Biochemist: The target is a nucleoside phosphorylase domain-containing protein from Thermosulfurimonas.

Target sequence: MLLENLVAAGVREVWVWGWCGSLREELSPGTILVPEKALSAEGTSAYYLPGTRALFPEPELVALWKKLLSRVPVRSFSGTVVSTDAPYREDESFRRRFRKQALAVDMECSALFAAAQKLGIKLAAALLVTDRLSPEGHETLPPSVRRKIFETLLPAFRRIMQEGPGPETARAPKTT

Starting nanobody, numbered sequentially along the chain: EVQLVESGGGLVQAGGSLRLSCVASGITSDDRSMAWYRQPPGNERDWVATIWPEVTNYADSVKGRFTVSRDNAKNTLYLQMNSLEPEDTATYYCWDIDNGIWGQGTLVTVSS

In silico complex, binder last:
């Protein structure tokens, strides 16, 4: 497992960037979701934490993700995701089952949170909403737009990691 | 050298509409990522909306009332503001995300 190799290399904190599908109309493509909780609908989390169906990221890293995202030109939410290994996660039956419990669906967060907890790694994720099913059809983000959004976030991440909050892109131009 | 100039601000009554423009000089790319921000009097800057290639996102406070669009032939970003409320009073700034450049701002005042 990748995380097990990182522990052997001495890594203590992991910031995960990933993709998700929206289960809610208010969670449009291009929005970034910070999971506070992941519901397991996949098998890997049980390998690390048997009998556990709700998995949690490191709260301190969740707070840092939220602080970072408040300073860039993106819309963000936080809340619950459901993680599945099923190829038809956007099935209407699946969506109806989980839309009251989760904002979005992904394939990795519950397993990553379980593995990180077992291995003693601090881990949190941010997920780009890449698709949503609506009455008007299926909205998806092109891969080029996904890359562009990620690239916009990288300088802000580096500044926070090195010095804490740097100059915010949201600040008004100085009048000097 | 890229410069951004906002215009279209002014005084408007609540319930009214305004269209802001942000004209860019020296820009040739059609797929630029641009944003609108606003700074209410005495407050910090707030994100309003972002236009990515093919996708636009809005802050909850303006969703359904404001629309971002662009005209690449004119190098112009627009913000159409409808159903204005006194809480929309602010200096509005455009932001070129790709180049890291701000405009100088245009004041919008919404009276009751």
């Amino acid at each position: 497992m990748l995380l097990e190799n990182l522990v052997a290399a001495g890594v203590r904190e992991v910031w995960v960037w990933g993709w998700c599908g929206s289960l809610r109309e208010e969670l449009s493509p291009g929005t970034i979701l910070v999971p506070e909780k992941a519901l397991s609908a996949e098998g890997t989390s049980a390998y690390y934490l048997p009998g556990t169906r709700a998995l949690f990221p490191e709260p301190e890293l969740v707070a840092l993700w939220k602080k970072l995202l408040s300073r860039v030109p993106v819309r963000s939410f936080s809340g619950t995701v459901v993680s599945t290994d099923a190829p038809y996660r956007e099935d209407e039956s699946f969506r109806r089952r989980f839309r009251k419990q989760a904002l979005a669906v992904d394939m990795e967060c519950s397993a990553l949170f379980a593995a990180a907890q077992k291995l003693g790694i601090k881990l949190a994720a941010a997920l780009l909403v890449t698709d949503r099913l609506s009455p008007e059809g299926h909205e998806t983000l092109p891969p080029s737009v996904r890359r562009k959004i990620f690239e916009t976030l990288l300088p802000a991440f580096r500044r926070i990691m090195q010095e804490g909050p740097g100059p915010e892109t949201a600040r008004a131009p100085k009048t000097t | 050298e890229v410069q951004l100039v906002e215009s279209g601000g002014g005084l408007v009554q609540a319930g009214g509409s305004l269209r802001l423009s942000c004209v860019a000089s020296g820009i040739t790319s059609d797929d630029r990522s641009m944003a609108w921000y606003r700074q209410p009097p005495g407050n910090e800057r707030d994100w309003v909306a972002t236009i990515w290639p093919e996708v636009t996102n809005y802050a909850d406070s303006v969703k359904g009332r404001f629309t971002v669009s662009r005209d690449n032939a004119k190098n112009t970003l627009y913000l159409q503001m409808n159903s204005l409320e006194p809480e929309d009073t602010a200096t509005y700034y455009c932001w070129d995300i790709d180049n890291g450049i701000w405009g100088q701002g245009t004041l919008v005042t919404v009276s009751s």

Structural biologist: All the structures and outcomes we discuss are computed predictions, and none is a measurement.

Biochemist: What do the nanobody mutations A35T in CDR1 and Y58V in CDR2 do?

Structural biologist: Predicted affinity is lower, so the starting design remains our template. Thr35 rests against the target's Pro73, which alanine only grazes, while position 58 stays at the fringe of the target's Arg75. These contacts don't explain the drop.

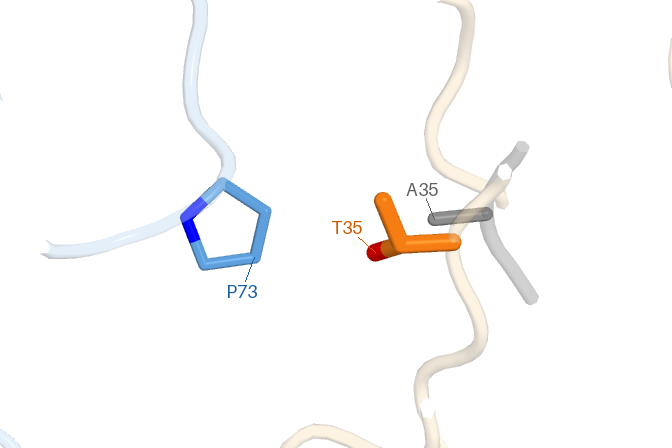
A35T beside the target's Pro73, with the old side chain gray, the new one orange and target residues blue. In every panel, a dashed line is a polar contact in that particular model; a bond that most other predictions lack is treated as absent in the text.

Biochemist: And E54M with N57Y, both in CDR2?

Structural biologist: The predicted effect is strongly negative, and the complex cannot be placed reliably. In the template, Glu54 hardly meets the target, but Asn57 hydrogen-bonds to the backbone of target Pro29 and lies against Gly30. A tyrosine ring may suit that stretch poorly.

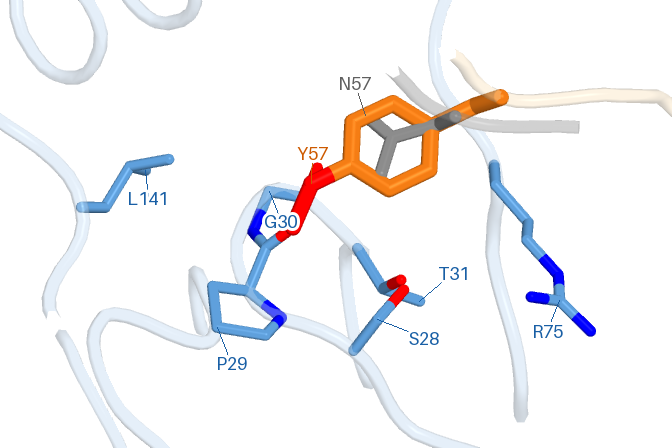
N57Y near the target's Pro29, Gly30 and Arg75.

Biochemist: What about D31A in CDR1 with I97G in CDR3?

Structural biologist: Predicted affinity is much lower, again without a dependable pose. Asp31 hydrogen-bonds through its backbone to the target's Lys148, and Ile97 covers target Pro73 and Thr152. The mutant gives up both a charge near that lysine and hydrophobic bulk, and either could matter.

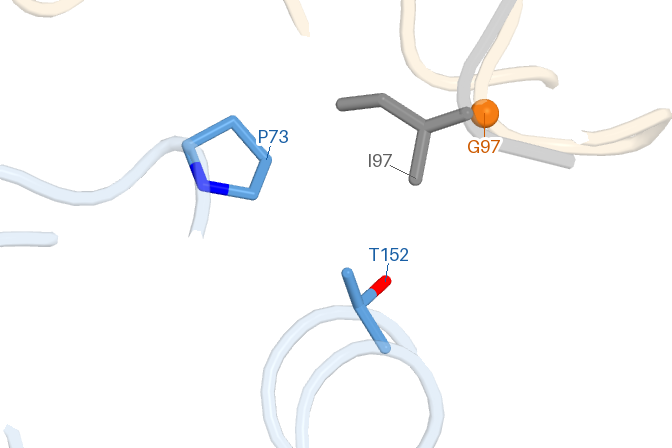
I97G with the target's Pro73 and Thr152, the mutant overlaid on the template's pose.

Biochemist: How does W52V with Y58W, in CDR2, fare?

Structural biologist: It has a large negative predicted effect, and no trustworthy binding mode emerges. Trp52 lies on Ile149 and Thr152 of a target helix, which valine may be too short to reach. The larger ring at the peripheral position 58 could also contribute.

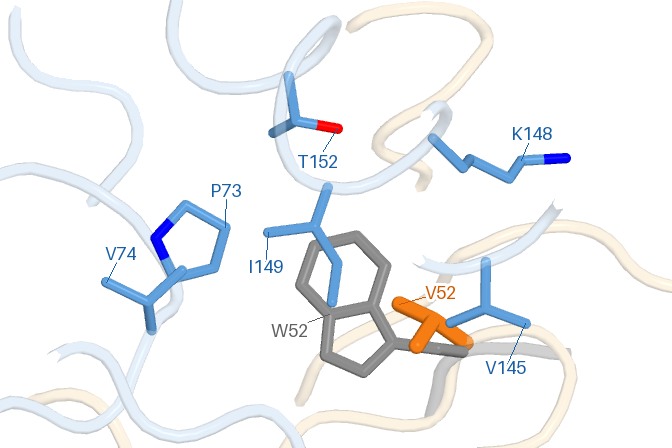
W52V near the target's Ile149 and Thr152, the mutant superimposed on the template's pose.

Biochemist: Suppose we keep the charges, with R32K in CDR1 and D98E in CDR3?

Structural biologist: Predicted affinity is higher, and this becomes the template. Glu98 keeps aspartate's salt bridge to the target's Lys148, adds packing on Thr152 and hydrogen-bonds through its backbone to Arg159. Lys32 just brushes target Lys148, where arginine has no steady contact. As the pose shifts, the nanobody's Asp31 also pairs with Lys148, and its Lys63 leaves the like-charged target Arg75. Better charge matching plausibly helps, though neither mutation is isolated.

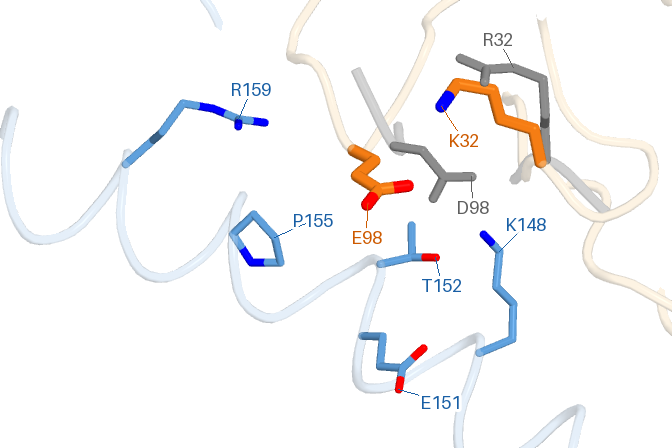
D98E and R32K near the target's Lys148, Thr152 and Arg159, the old binder overlaid on the new pose.

Biochemist: What happens with W52F and E54G in CDR2?

Structural biologist: Predicted affinity is essentially unchanged, so the template stays. Phe52 retains the target's Ile149 and Thr152 and trades Leu153 for Val74, while Gly54 gives up glutamate's contact with target Val145. The nanobody's Ser33 gains a hydrogen bond to Thr152, but its Asp31 loses the salt bridge. Gains and losses may cancel.

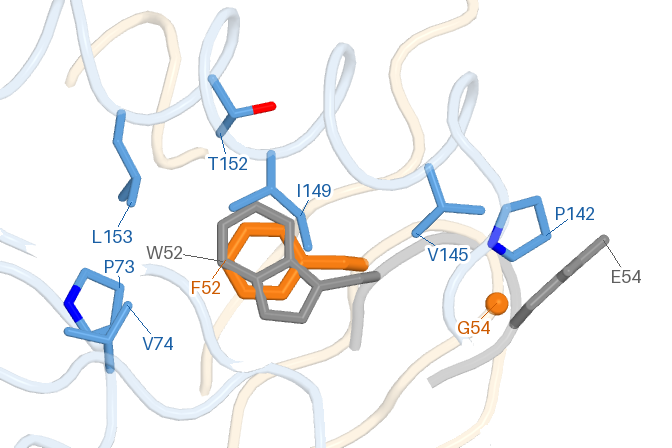
W52F and E54G with the target's Val74, Val145, Ile149 and Thr152.

Biochemist: And N57Q in CDR2 with G100D in CDR3?

Structural biologist: The predicted effect is positive, and both mutations join the template. Glycine scarcely reaches the target's helical Arg159, whereas Asp100 lies against it and forms a salt bridge. The longer amide of Gln57 hydrogen-bonds to the backbone of target Gly30 instead of Pro29. The pose moves, costing the nanobody's Val55 its packing on Leu141 and Glu98 its bond to Arg159, but the new contacts apparently compensate.

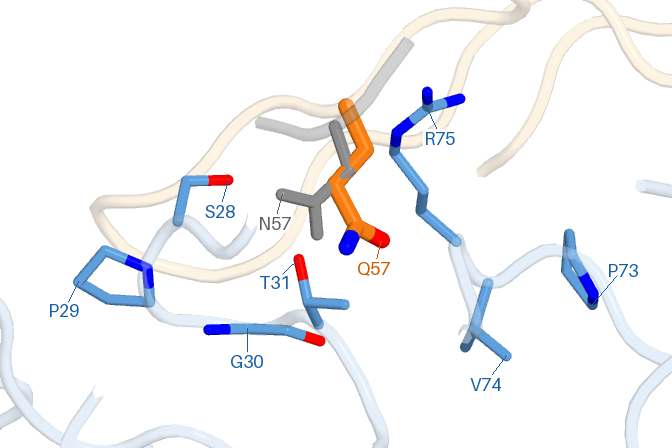
N57Q beside the target's Pro29, Gly30 and Arg75.

Biochemist: What if we make Q57W and E98Y?

Structural biologist: Predicted affinity is far lower, with no reliable placement. Tryptophan replaces the amide that bonds to the target's Gly30, and tyrosine removes a charge paired with target Lys148. Either exchange of a flexible polar side chain for a ring could be responsible.

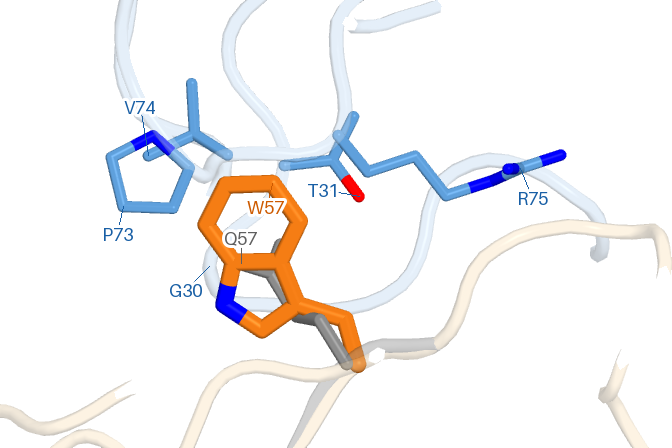
Q57W near the target's Gly30 and Arg75, the mutant overlaid on the template's pose.

Biochemist: How about W52L with the reversion Q57N?

Structural biologist: This pair has a negative predicted effect. Leu52 holds the target's Val74 and Ile149 but lacks tryptophan's reach to Thr152 and Leu153, and Asn57 loses the bond to Gly30. The pose shifts, bringing the nanobody's framework Tyr37 onto target Ala170 and Arg171 but breaking the salt bridge from Glu98 to target Lys148. I can't assign the drop to one mutation.

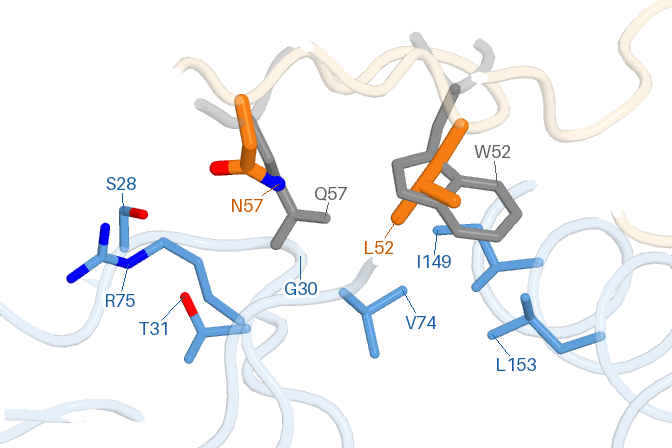
W52L and Q57N with the target's Gly30, Val74, Ile149 and Leu153.

Biochemist: What do V55S and Y58K do in CDR2?

Structural biologist: Predicted affinity is lower, though the contacts say little about why. Position 55 only skims the target's Leu141 before and after, as position 58 does Arg75. A lysine near that arginine might be unfavorable, as might a polar serine beside leucine.

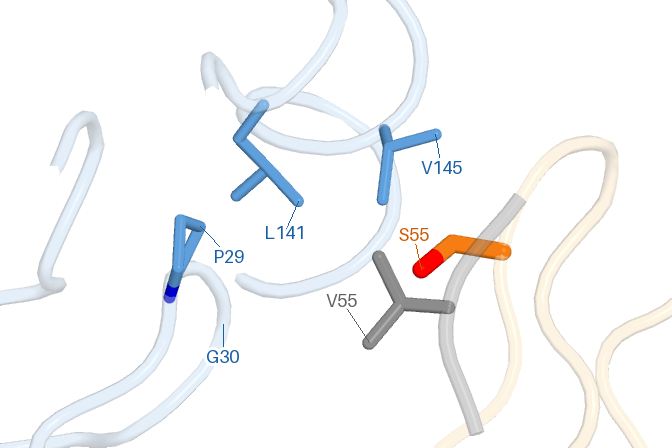
V55S near the target's Pro29, Leu141 and Val145.

Biochemist: And S33A in CDR1 together with W52L?

Structural biologist: Predicted affinity is higher, making this the new template. Ala33 settles against the target's Thr152 and hydrogen-bonds to it through its own backbone, where serine makes only glancing contact. Leu52 again covers target Val74 and Ile149. The pose shifts much as before, with the nanobody's Tyr37 bonding to the backbone of Arg171 and its Glu98 releasing Lys148. Since W52L appears in both mutants, the opposite outcomes probably reflect having Ala33, keeping Gln57, or both.

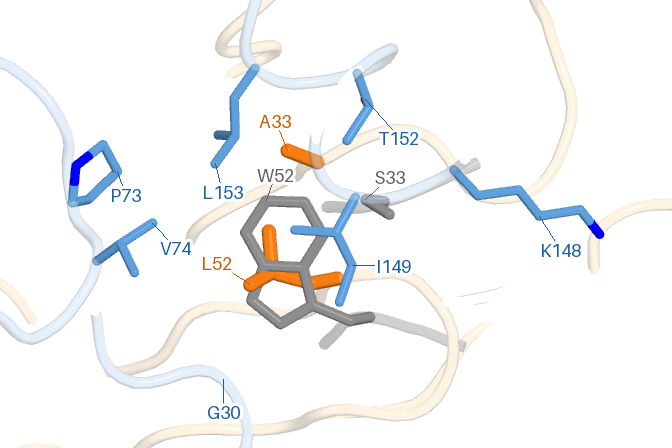
W52L and S33A with the target's Val74, Ile149 and Thr152.

Biochemist: From there, what about Q57W with D100Y?

Structural biologist: The predicted effect is strongly negative, and the pose becomes uncertain. Gln57 now hydrogen-bonds to the backbone at the target's Gly30 and Arg75, while Asp100 pairs with target Arg159. The rings are unlikely to reproduce that bridging, and tyrosine cannot supply the charge.

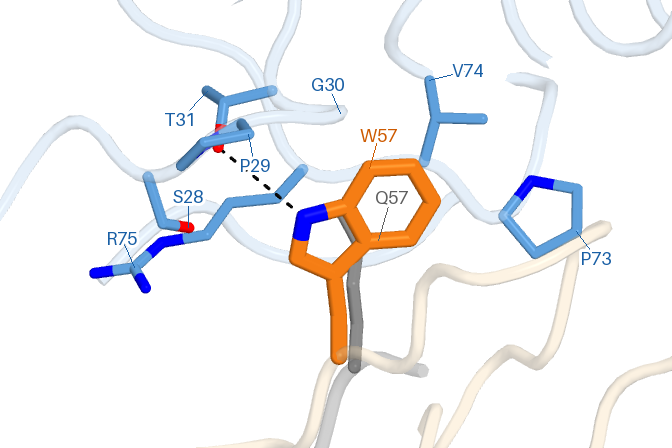
Q57W beside the target's Gly30, Val74 and Arg75.

Biochemist: And Q57W with W95L in CDR3?

Structural biologist: Predicted affinity is much lower. Trp57 lies on the target's Gly30, Val74 and Ile149, but without glutamine's hydrogen bonds. Leu95 makes no steady contact, whereas tryptophan spans target Pro73 and Ala170. The nanobody shifts, and its Ala33 and Tyr37 lose their hydrogen bonds too. Added packing at 57 does not appear to make up for all this.

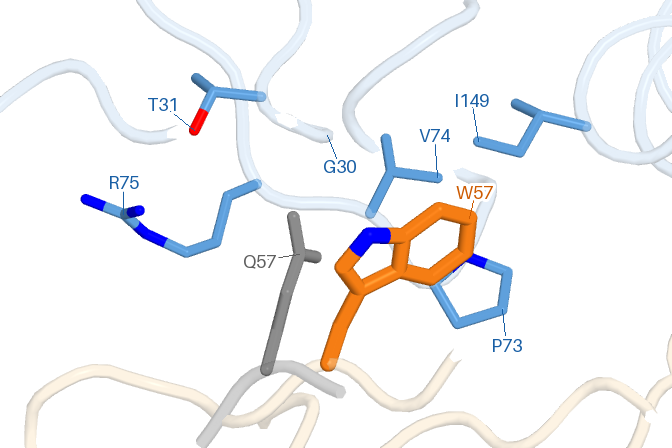
Q57W with the target's Gly30, Val74 and Ile149.

Biochemist: What comes of D31W with V55I?

Structural biologist: The predicted effect is negative. Trp31 forfeits the salt bridge to the target's Lys148 and finds no lasting contact in return. Ile55 keeps valine's packing on target Leu141 and swaps Gly30 for Pro29. The nanobody's Ala33 also loses its hydrogen bond, and Leu52 comes off target Ile149, suggesting a looser hold on the helix.

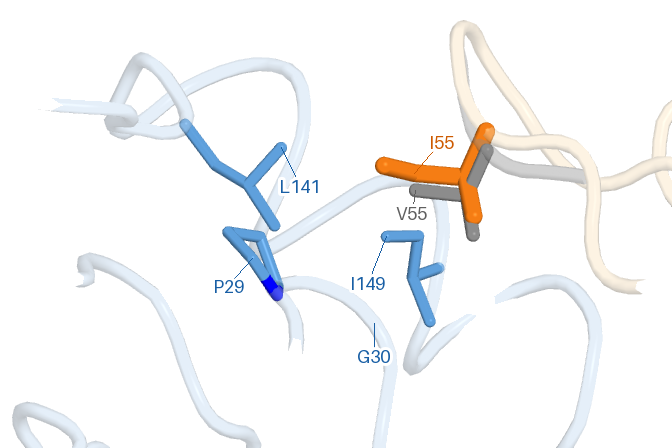
V55I near the target's Pro29, Gly30 and Leu141.

Biochemist: How do two leucines, A35L and V55L, compare?

Structural biologist: They leave predicted affinity far lower and yield no convincing pose. Ala35 already sits against the target's Pro73, and Val55 against its Gly30 and Leu141. Larger side chains may crowd either spot.

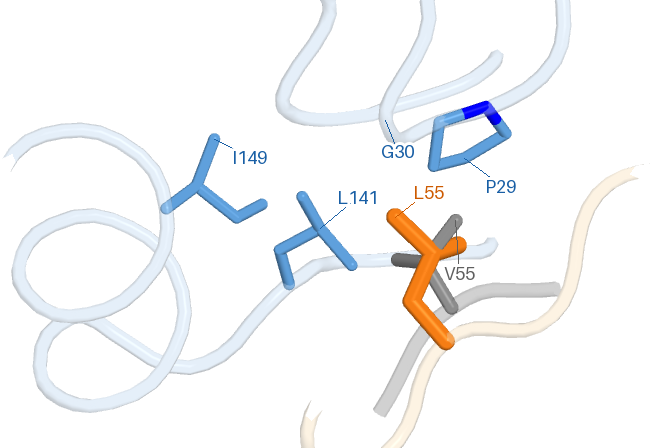
V55L beside the target's Gly30, Leu141 and Ile149.

Biochemist: And A33V with T50P in CDR2?

Structural biologist: There is a large negative predicted effect. Val33 still meets the target's Thr152 but loses the backbone hydrogen bond. Pro50 still meets target Pro73 but, having no hydrogen-bond donor, cannot bond to its backbone as threonine does. The nanobody's Tyr37 loses its bond to Arg171 as well. Packing alone seems a poor substitute.

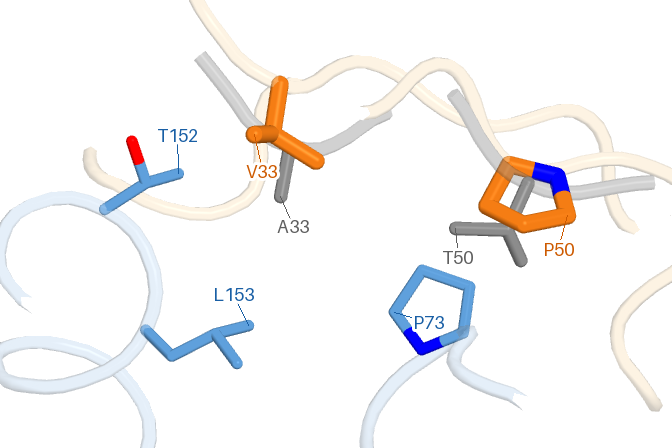
A33V and T50P with the target's Pro73, Thr152 and Leu153.

Biochemist: Which design comes out best overall?

Structural biologist: The template carrying R32K, S33A, W52L, N57Q, D98E and G100D. Its predicted affinity is much higher than the starting design's, and its modelled interface is confident.

Final sequence: EVQLVESGGGLVQAGGSLRLSCVASGITSDDKAMAWYRQPPGNERDWVATILPEVTQYADSVKGRFTVSRDNAKNTLYLQMNSLEPEDTATYYCWDIENDIWGQGTLVTVSS

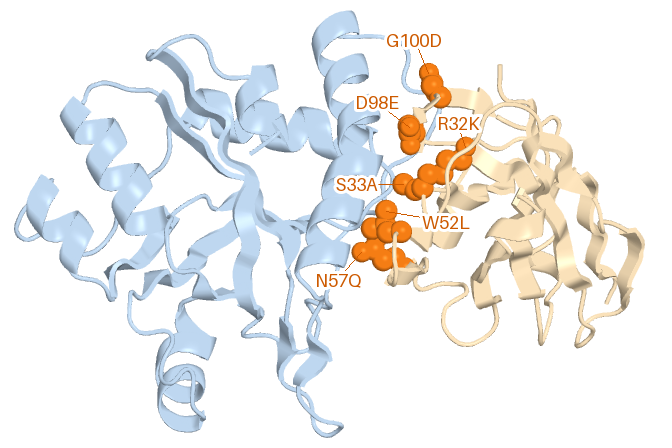
The whole final complex, with the target pale blue, the nanobody pale orange and side chains that differ from the start as orange spheres.

Biochemist: So what does this target want from a binder?

Structural biologist: The predictions favor acidic side chains facing its basic ones: nanobody Asp31 against target Lys148, Asp100 against Arg159, Asp60 against Arg75 and Asp46 against Arg171. The nanobody's Glu98 ends up contributing through packing on target Pro155 and a backbone bond to Arg159.

They also favor a close, largely hydrophobic fit around the target's Pro73, supplied by the nanobody's Ala35, Tyr37, Trp95 and Ile97. Along the target helix, they favor a small Ala33 against Thr152, with Pro53 and a sizeable hydrophobe at 52 against Ile149. Leucine serves there alongside Ala33 and Gln57. Exposed target backbone calls for hydrogen-bonding side chains: nanobody Thr50 at Pro73, Gln57 at Gly30 and Arg75, and Tyr37 at Arg171.

Because the mutations come in pairs, the cautions are inferences. The predictions argue against aromatic rings at nanobody position 57, losing the acids at 31, 98 or 100, enlarging Ala33 or Ala35, shrinking Trp95 or Ile97, and proline at 50. They also favor leaving Val55 and Tyr58 as they are.